Interviewer: One arginine on a target helix touches both chains of our starting antibody Fv. The target is the HTH rpiR-type domain of bifunctional protein glk from Burkholderia pseudomallei.

Target: SAVFERIRQMRDALTPAERRVADLALNHPRSIINDPIVDIARKADVSQPTVIRFCRSLGCQGLSDFKLKLATGLTGT

Starting design: VH: QVQLVQSGAEVKKPGASVKVSCKASGYTFTDSMIHWVRQAPGQGLEWMGYILPKYGDAKYNEKFKGKATMTSDTSASTAYMELSSLRSDDTAVYYCARNEDELLAMAYWGQGTTVTVSS VL: DIVMTQSPSTLSASVGDRVTITCKASQSINDWLAWYQQKPGKAPKLLISDASTLQSGVPSRFSGSGSGTEFTLTISSLQPDDFATYFCQQNHDDLTTFGQGTKLEIK

Computed backbone of the complex, before any changes:
């Protein structure tokens, strides 16, 4: 889907911390969809600001928008 | 509505310590970090760090490591900042602040706590 | 550390004036910039996030623009309630920093 492809395309340009968020999203998208930001940040071993910055770098309005796009991507095929 | 209510003004002597509280309401306390920001008299704003109430760990601006200790009590929905070994240049207003989940900017601020250090 | 430099340090203006305050970052911060208003004895109030996003309840005469290293806050028609000190803040790094402030005074 578009969101997963966007993450893959940008992955190599991310900081190491942002890349850990990207990898969490690619490998365990339901963990992001279901968890509050504090738990997402802990699982990726990053700060909460890093999670927000990652979402915005993808072109999402924020974490809620990103979760919606991930959920849509999971149902798309 | 989100509110951050801070403890009252403090007057301290050099060498003492002070613990400032920030009681949160109107949201789930453990869902968000709490920032601390300093403003010396007539000066600008300076970020000191944040506490993560859910996990109890903090991130500090390097300038304030060893000076500030940030903690929280989730049962009281309250964040704390303790300043140790006070000096006259620690005289300032200390604010707690919270961002919204979708913003990095600090959307909610406590009213500030004036700490005065004088001999 | 990313240094945020505001100009001017003090600005004198009259009610009805168009006012522009500038904030310059020492390196690119994309659009990770916020503007705050602070009145004496009060906490700062968030006006604008992400360089240009007006916060709820903030009058539409306030606007923000810029990206990269140069940013402006504009008040299109100054009102008496707008005399205050204004701060920019970068959120590009975890070590967030504020500009030194711009005091907007009545002429």
């Amino acid at each position: 889907s578009a969101v997963f492809e966007r993450i893959r395309q940008m992955r190599d340009a991310l900081t190491p911390a942002e890349r850990r968020v990207a990898d969490l999203a690619l490998n365990h998208p339901r963990s992001i969809i279901n968890d509050p930001i504090v738990d997402i940040a802990r699982k990726a071993d990053v700060s909460q600001p890093t999670v927000i910055r990652f979402c915005r770098s993808l072109g999402c309005q924020g974490l809620s928008d990103f979760k919606l796009k991930l959920a849509t991507g999971l149902t798309g095929t | 509505q989100v509110q951050l209510v801070q403890s009252g003004a403090e007057v301290k002597k050099p060498g003492a310590s002070v613990k400032v509280s920030c009681k949160a309401s109107g949201y789930t306390f453990t869902d968000s970090m709490i920032h601390w920001v300093r403003q010396a008299p007539g000066q600008g704003l300076e970020w000191m760090g944040y506490i993560l109430p859910k996990y109890g760990d903090a991130k500090y601006n390097e300038k304030f490591k060893g000076k500030a200790t940030m903690t929280s009590d989730t049962s009281a929905s309250t964040a704390y900042m303790e300043l140790s070994s006070l000096r006259s240049d620690d005289t300032a207003v200390y604010y707690c602040a919270r961002n919204e989940d979708e913003l990095l900017a600090m959307a909610y601020w406590g009213q500030g706590t004036t700490v005065t250090v004088s001999s | 550390d990313i240094v945020m430099t505001q100009s001017p340090s003090t600005l004198s203006a009259s009610v009805g004036d168009r006012v522009t305050i500038t904030c310059k970052a020492s390196q690119s911060i994309n659009d990770w910039l916020a503007w705050y208003q602070q009145k004496p004895g009060k906490a700062p109030k968030l006006l604008i996030s992400d360089a240009s996003t007006l916060q709820s309840g903030v009058p539409s005469r306030f606007s923000g623009s810029g990206s990269g290293t140069e940013f402006t806050l504009t008040i299109s028609s100054l009102q008496p309630d707008d005399f205050a000190t204004y701060f920019c803040q970068q959120n590009h790094d975890d070590l967030t920093t504020f500009g030194q402030g711009t005091k907007l005074e009545i002429k």

How should we read the changes?

Designer: Structures and binding outcomes alike are computed, with nothing measured at the bench. HC and LC mark the binder's heavy and light chains, each numbered sequentially; unmarked residues, like that arginine, Arg53, are the target's. Each round modifies the best design so far, the reference.

Interviewer: We begin with HC L104Y and LC D94Q. What do the original residues do?

Designer: HC Leu104 rests against Pro49, Ile52 and Arg53, while LC Asp94 hydrogen-bonds to Ser47 and pairs with Arg53. The variant ranks far worse and cannot be placed reliably. Tyrosine may be too bulky, or the lost charge may matter.

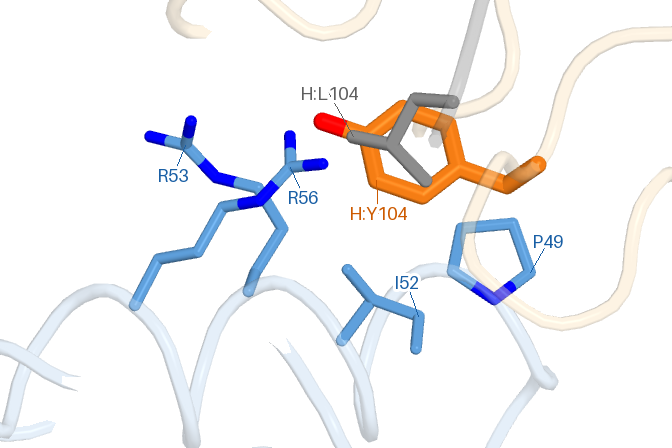
HC L104Y near Pro49, Ile52 and Arg53, with the old side chain gray, the new one orange and target residues blue. Dashes in these pictures mark polar contacts in a single prediction; a bond that most other predictions lack is treated as absent in the text.

Interviewer: What about HC L104D, with HC M33Y replacing a methionine that touches Pro49?

Designer: The calculation strongly disfavors them, and gives no trustworthy pose. Burying a carboxylate against proline and isoleucine could be costly, as could crowding by the tyrosine.

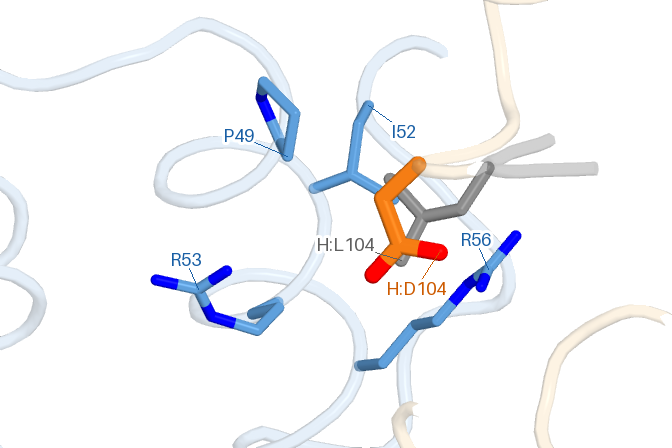
HC L104D beside Pro49, Ile52, Arg53 and Arg56.

Interviewer: And HC Y50H with LC W32E?

Designer: HC Tyr50 grazes Ser47 and Pro49; LC Trp32 lies against Arg53 and Arg56. The ranking hardly moves. HC His50 finds no stable partner, LC Glu32 forms a salt bridge with Arg53, and the binder shifts, trading contacts at Pro49 and Val38 for others at Pro36, Asp39 and Gln48. Gains and losses may cancel.

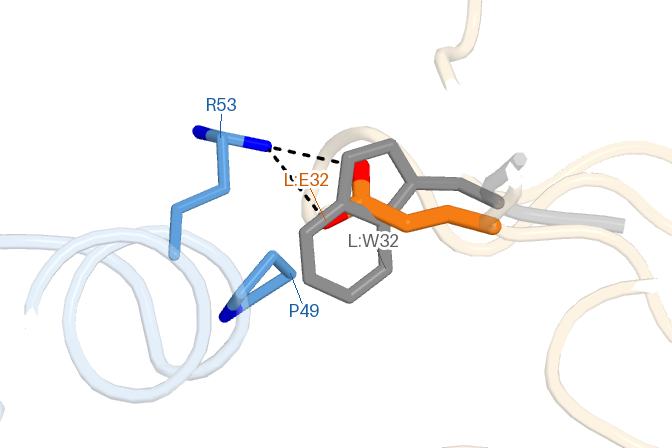
LC W32E with Pro49 and Arg53, the old binder overlaid on the new pose.

Interviewer: How do HC E102S and HC L104I fare?

Designer: HC Glu102 hydrogen-bonds to Ser64 and the backbones of Leu63 and Ser64, near the leucine's patch. The predicted effect is neutral. Serine loses those bonds, and isoleucine keeps Pro49 and Arg53 but drops Ile52. A similar aliphatic side chain apparently suffices.

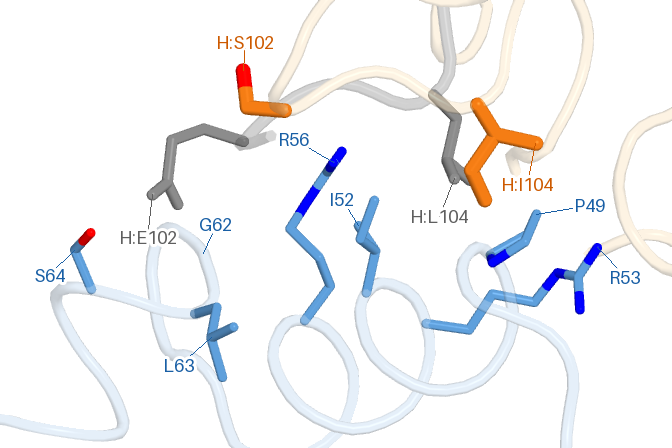
HC E102S and HC L104I among Pro49, Ile52, Arg53, Leu63 and Ser64.

Interviewer: In CDR-H2, what of HC K54R and HC Y55D?

Designer: Both original residues touch Val38 and bond to Asp39, and the tyrosine also leans on Arg42. The modelled interface deteriorates. HC Arg54 preserves the lysine's contacts, while HC Asp55 only pairs with Arg42. An acid near Asp39 may be unwelcome, though neither substitution is tested alone.

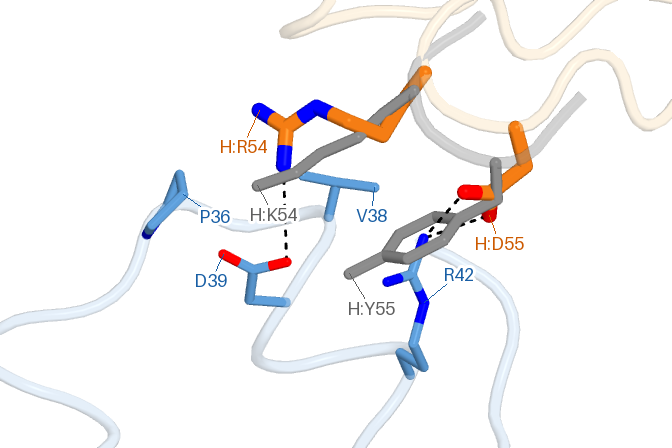
HC K54R and HC Y55D facing Val38, Asp39 and Arg42.

Interviewer: LC H92R and LC D93E change residues whose backbones hydrogen-bond to Arg53. What happens?

Designer: This pair is favored by the calculation and replaces the starting design as the reference. LC Arg92 keeps its backbone bond and reaches Glu18, LC Glu93 only brushes Arg53, and HC Met33 picks up Gln48. The new salt bridge to Glu18 plausibly outweighs having another positive charge near Arg53.

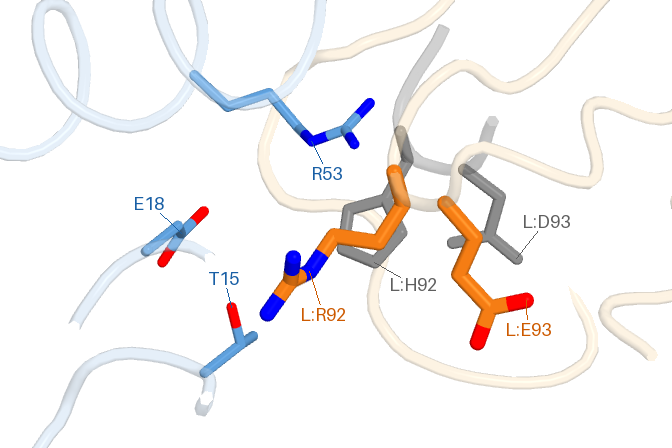
LC H92R and LC D93E with Thr15, Glu18 and Arg53.

Interviewer: From there, HC M33D and HC E102N?

Designer: The methionine now touches Gln48 and Pro49; the glutamate bonds to Arg56, Leu63 and Ser64. The variant ranks level, so the reference stays. HC Asp33 and HC Tyr50 gain bonds to the backbones of Gln48 and Ser47, respectively, while HC Asn102 retains only the Arg56 bond. One change may offset the other.

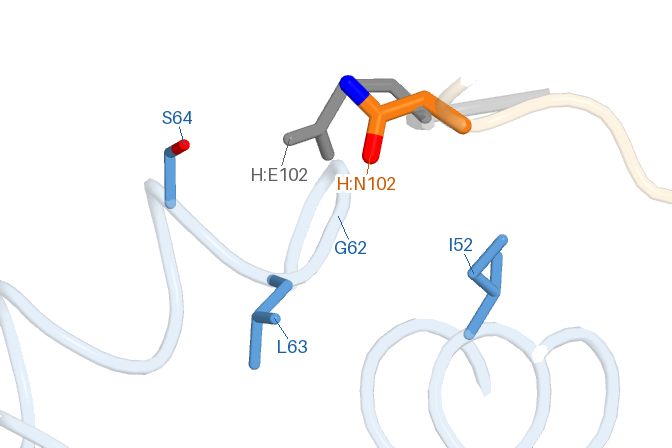
HC E102N near Gly62, Leu63 and Ser64.

Interviewer: What follows from HC T30Y and LC W32V?

Designer: HC Thr30 skims Val38, and LC Trp32 covers Arg53 and Arg56. Binding is about as likely, by the model. Neither replacement holds a steady contact, but HC Glu102 and LC Asp50 add packing nearby, perhaps compensating for the missing ring.

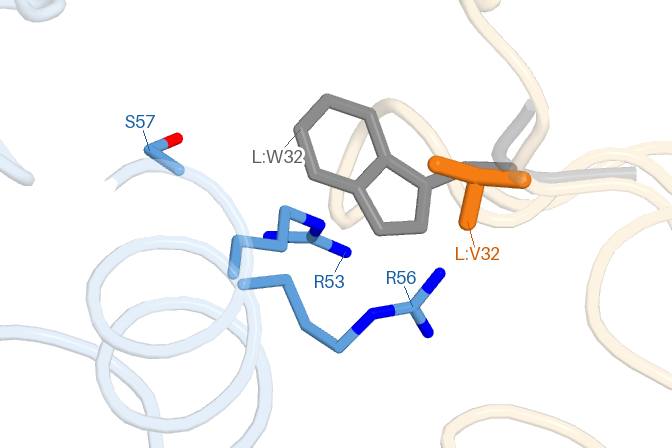
LC W32V beside Arg53, Arg56 and Ser57.

Interviewer: And HC Y55Q with LC D50W?

Designer: HC Tyr55 contacts Val38, Asp39 and Arg42; LC Asp50 forms a salt bridge with Arg56. The calculation has no real preference. Glutamine makes only glancing contact and HC Asp57 loses its pairing with Arg42, but tryptophan settles against Ile52 and Arg56, possibly making up the difference.

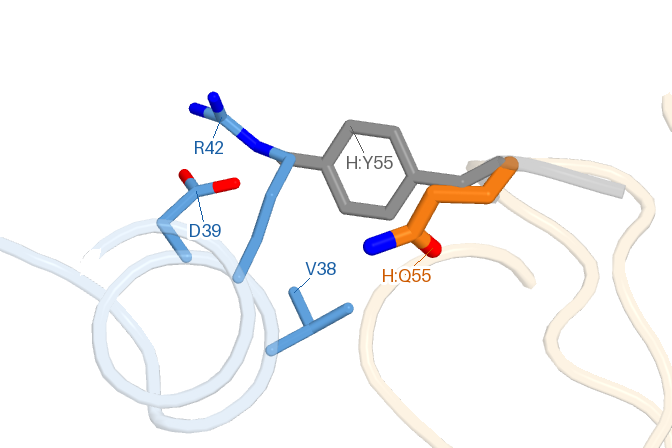
HC Y55Q with Val38, Asp39 and Arg42.

Interviewer: Suppose HC K54Y accompanies LC D94Q.

Designer: Each removes a salt bridge, the lysine's to Asp39 and the aspartate's to Arg53. The predicted effect is strongly negative, with no dependable pose. This round shares LC D94Q with the first, which casts suspicion on losing that acid without proving the case.

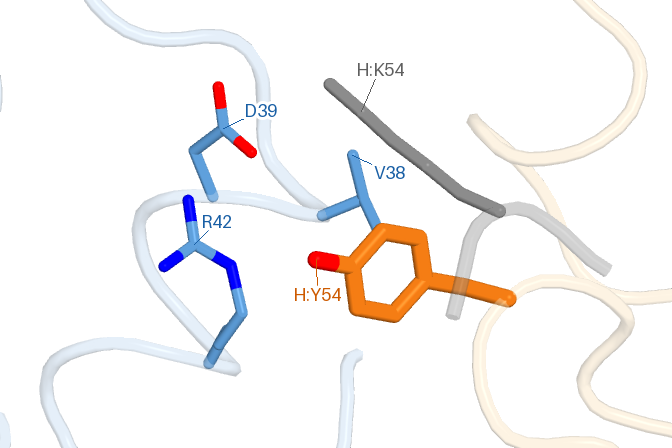
HC K54Y near Val38, Asp39 and Arg42.

Interviewer: What about HC M33D with LC D94E?

Designer: The methionine sits on Gln48 and Pro49, and the aspartate links Ser47 and Arg53. The modelled interface improves, making this the reference. HC Asp33 hydrogen-bonds to Gln48, including its backbone. LC Glu94 gives up Arg53 and bonds to Thr50 and both the side chain and backbone of Ser47. HC Asp31 and HC Tyr50 add bonds along Val46 to Gln48. That polar network probably explains the gain, though the credit cannot be divided.

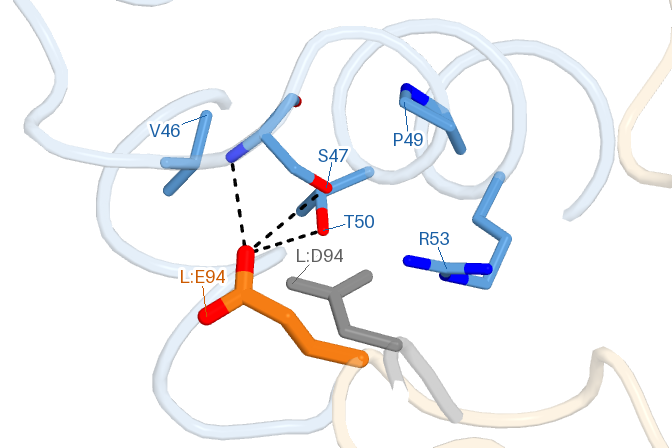
LC D94E among Ser47, Thr50 and Arg53.

Interviewer: How does HC E102N do alongside LC D31K?

Designer: HC Glu102 engages Arg56 and Gly62 through Ser64; LC Asp31 has no regular partner. The ranking is essentially unchanged. Asparagine keeps only faint contacts and lysine brings like charge near Arg56, but new bonds from LC Arg92 to Ala13 and Arg53 may compensate.

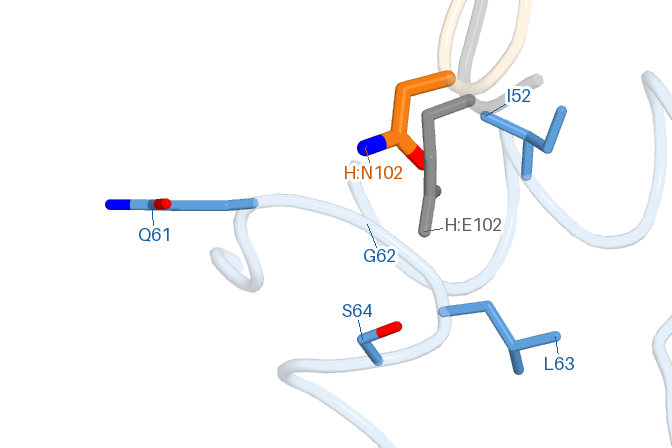
HC E102N beside Gln61, Gly62, Leu63 and Ser64.

Interviewer: HC T30E and HC N99T replace residues that just reach Val38 and Pro49, respectively. Any effect?

Designer: They are neither favored nor disfavored by the calculation. Both remain peripheral, which may be why, despite a few added contacts elsewhere.

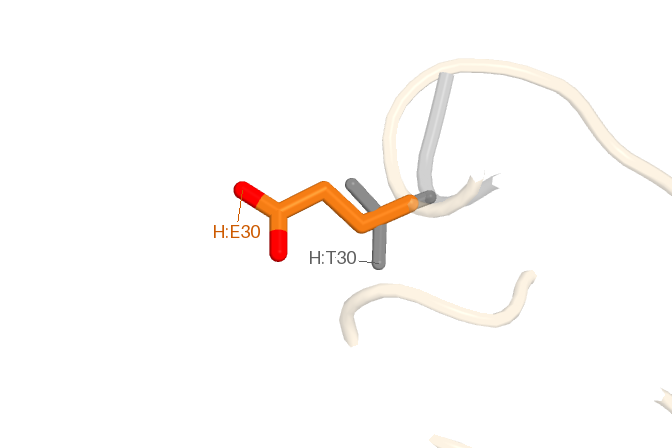
HC T30E, with no target residue close enough to draw.

Interviewer: And HC S32Y with HC E102N?

Designer: HC Ser32 grazes Gln48, while the glutamate still holds Arg56 and Gly62 through Ser64. This design ranks slightly worse. Tyrosine stays marginal, and asparagine keeps only its backbone bond to Arg56. The lost bonds may cost a little, although other rounds tolerate their removal.

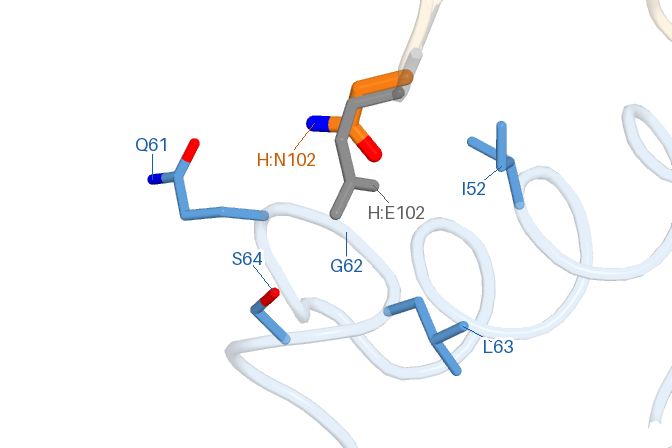
HC E102N with Ile52 and Gln61 through Ser64.

Interviewer: What if HC S32Y comes with HC L103Q?

Designer: The serine lightly touches Gln48, and the leucine Arg56. By the model, the variant is slightly more likely to bind, and it becomes the reference. The new side chains are just as peripheral, so the contacts do not explain why.

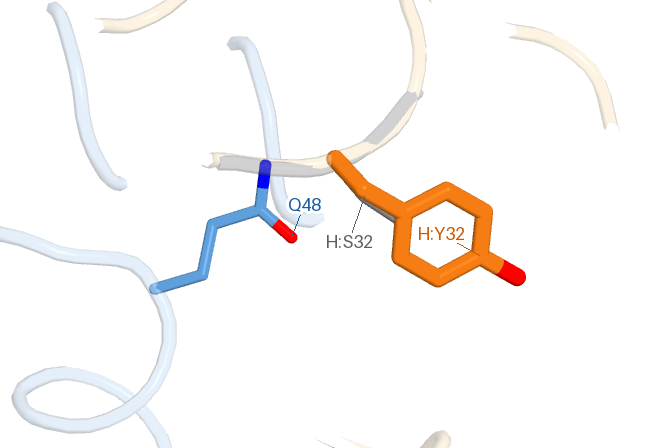
HC S32Y next to Gln48.

Interviewer: Which design comes out best overall?

Designer: That one, carrying HC S32Y, M33D and L103Q with LC H92R, D93E and D94E. It ranks far better than the start, and its interface is predicted with confidence.

Final design: VH: QVQLVQSGAEVKKPGASVKVSCKASGYTFTDYDIHWVRQAPGQGLEWMGYILPKYGDAKYNEKFKGKATMTSDTSASTAYMELSSLRSDDTAVYYCARNEDEQLAMAYWGQGTTVTVSS VL: DIVMTQSPSTLSASVGDRVTITCKASQSINDWLAWYQQKPGKAPKLLISDASTLQSGVPSRFSGSGSGTEFTLTISSLQPDDFATYFCQQNREELTTFGQGTKLEIK

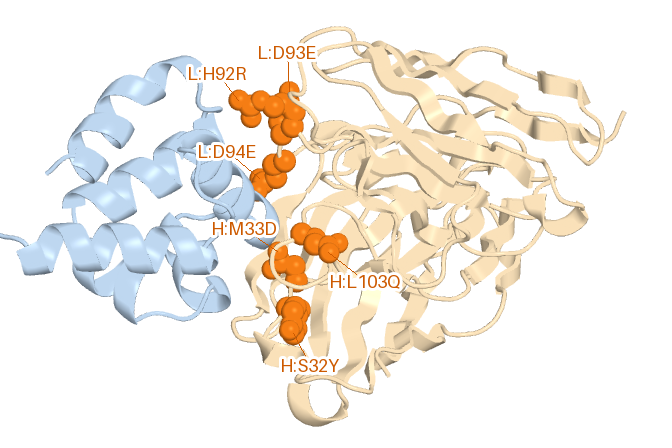
The final complex, target pale blue and binder pale orange, with side chains that differ from the start as orange spheres.

Interviewer: So what does this target want from a binder?

Designer: The predictions favor acids at HC 33 and LC 94, hydrogen-bonding to Ser47, Gln48 and Thr50, and an arginine at LC 92 facing Glu18, though each arrives with a partner substitution. They favor keeping an aliphatic residue at HC 104 against Pro49 and Arg53, with HC Lys54 and HC Tyr55 at Asp39. HC Glu102, LC Trp32 and LC Asp50 make contacts but look more replaceable. Judging from paired changes, the things to avoid are tyrosine or aspartate at HC 104, glutamine at LC 94, tyrosine at HC 33 or HC 54, and aspartate at HC 55.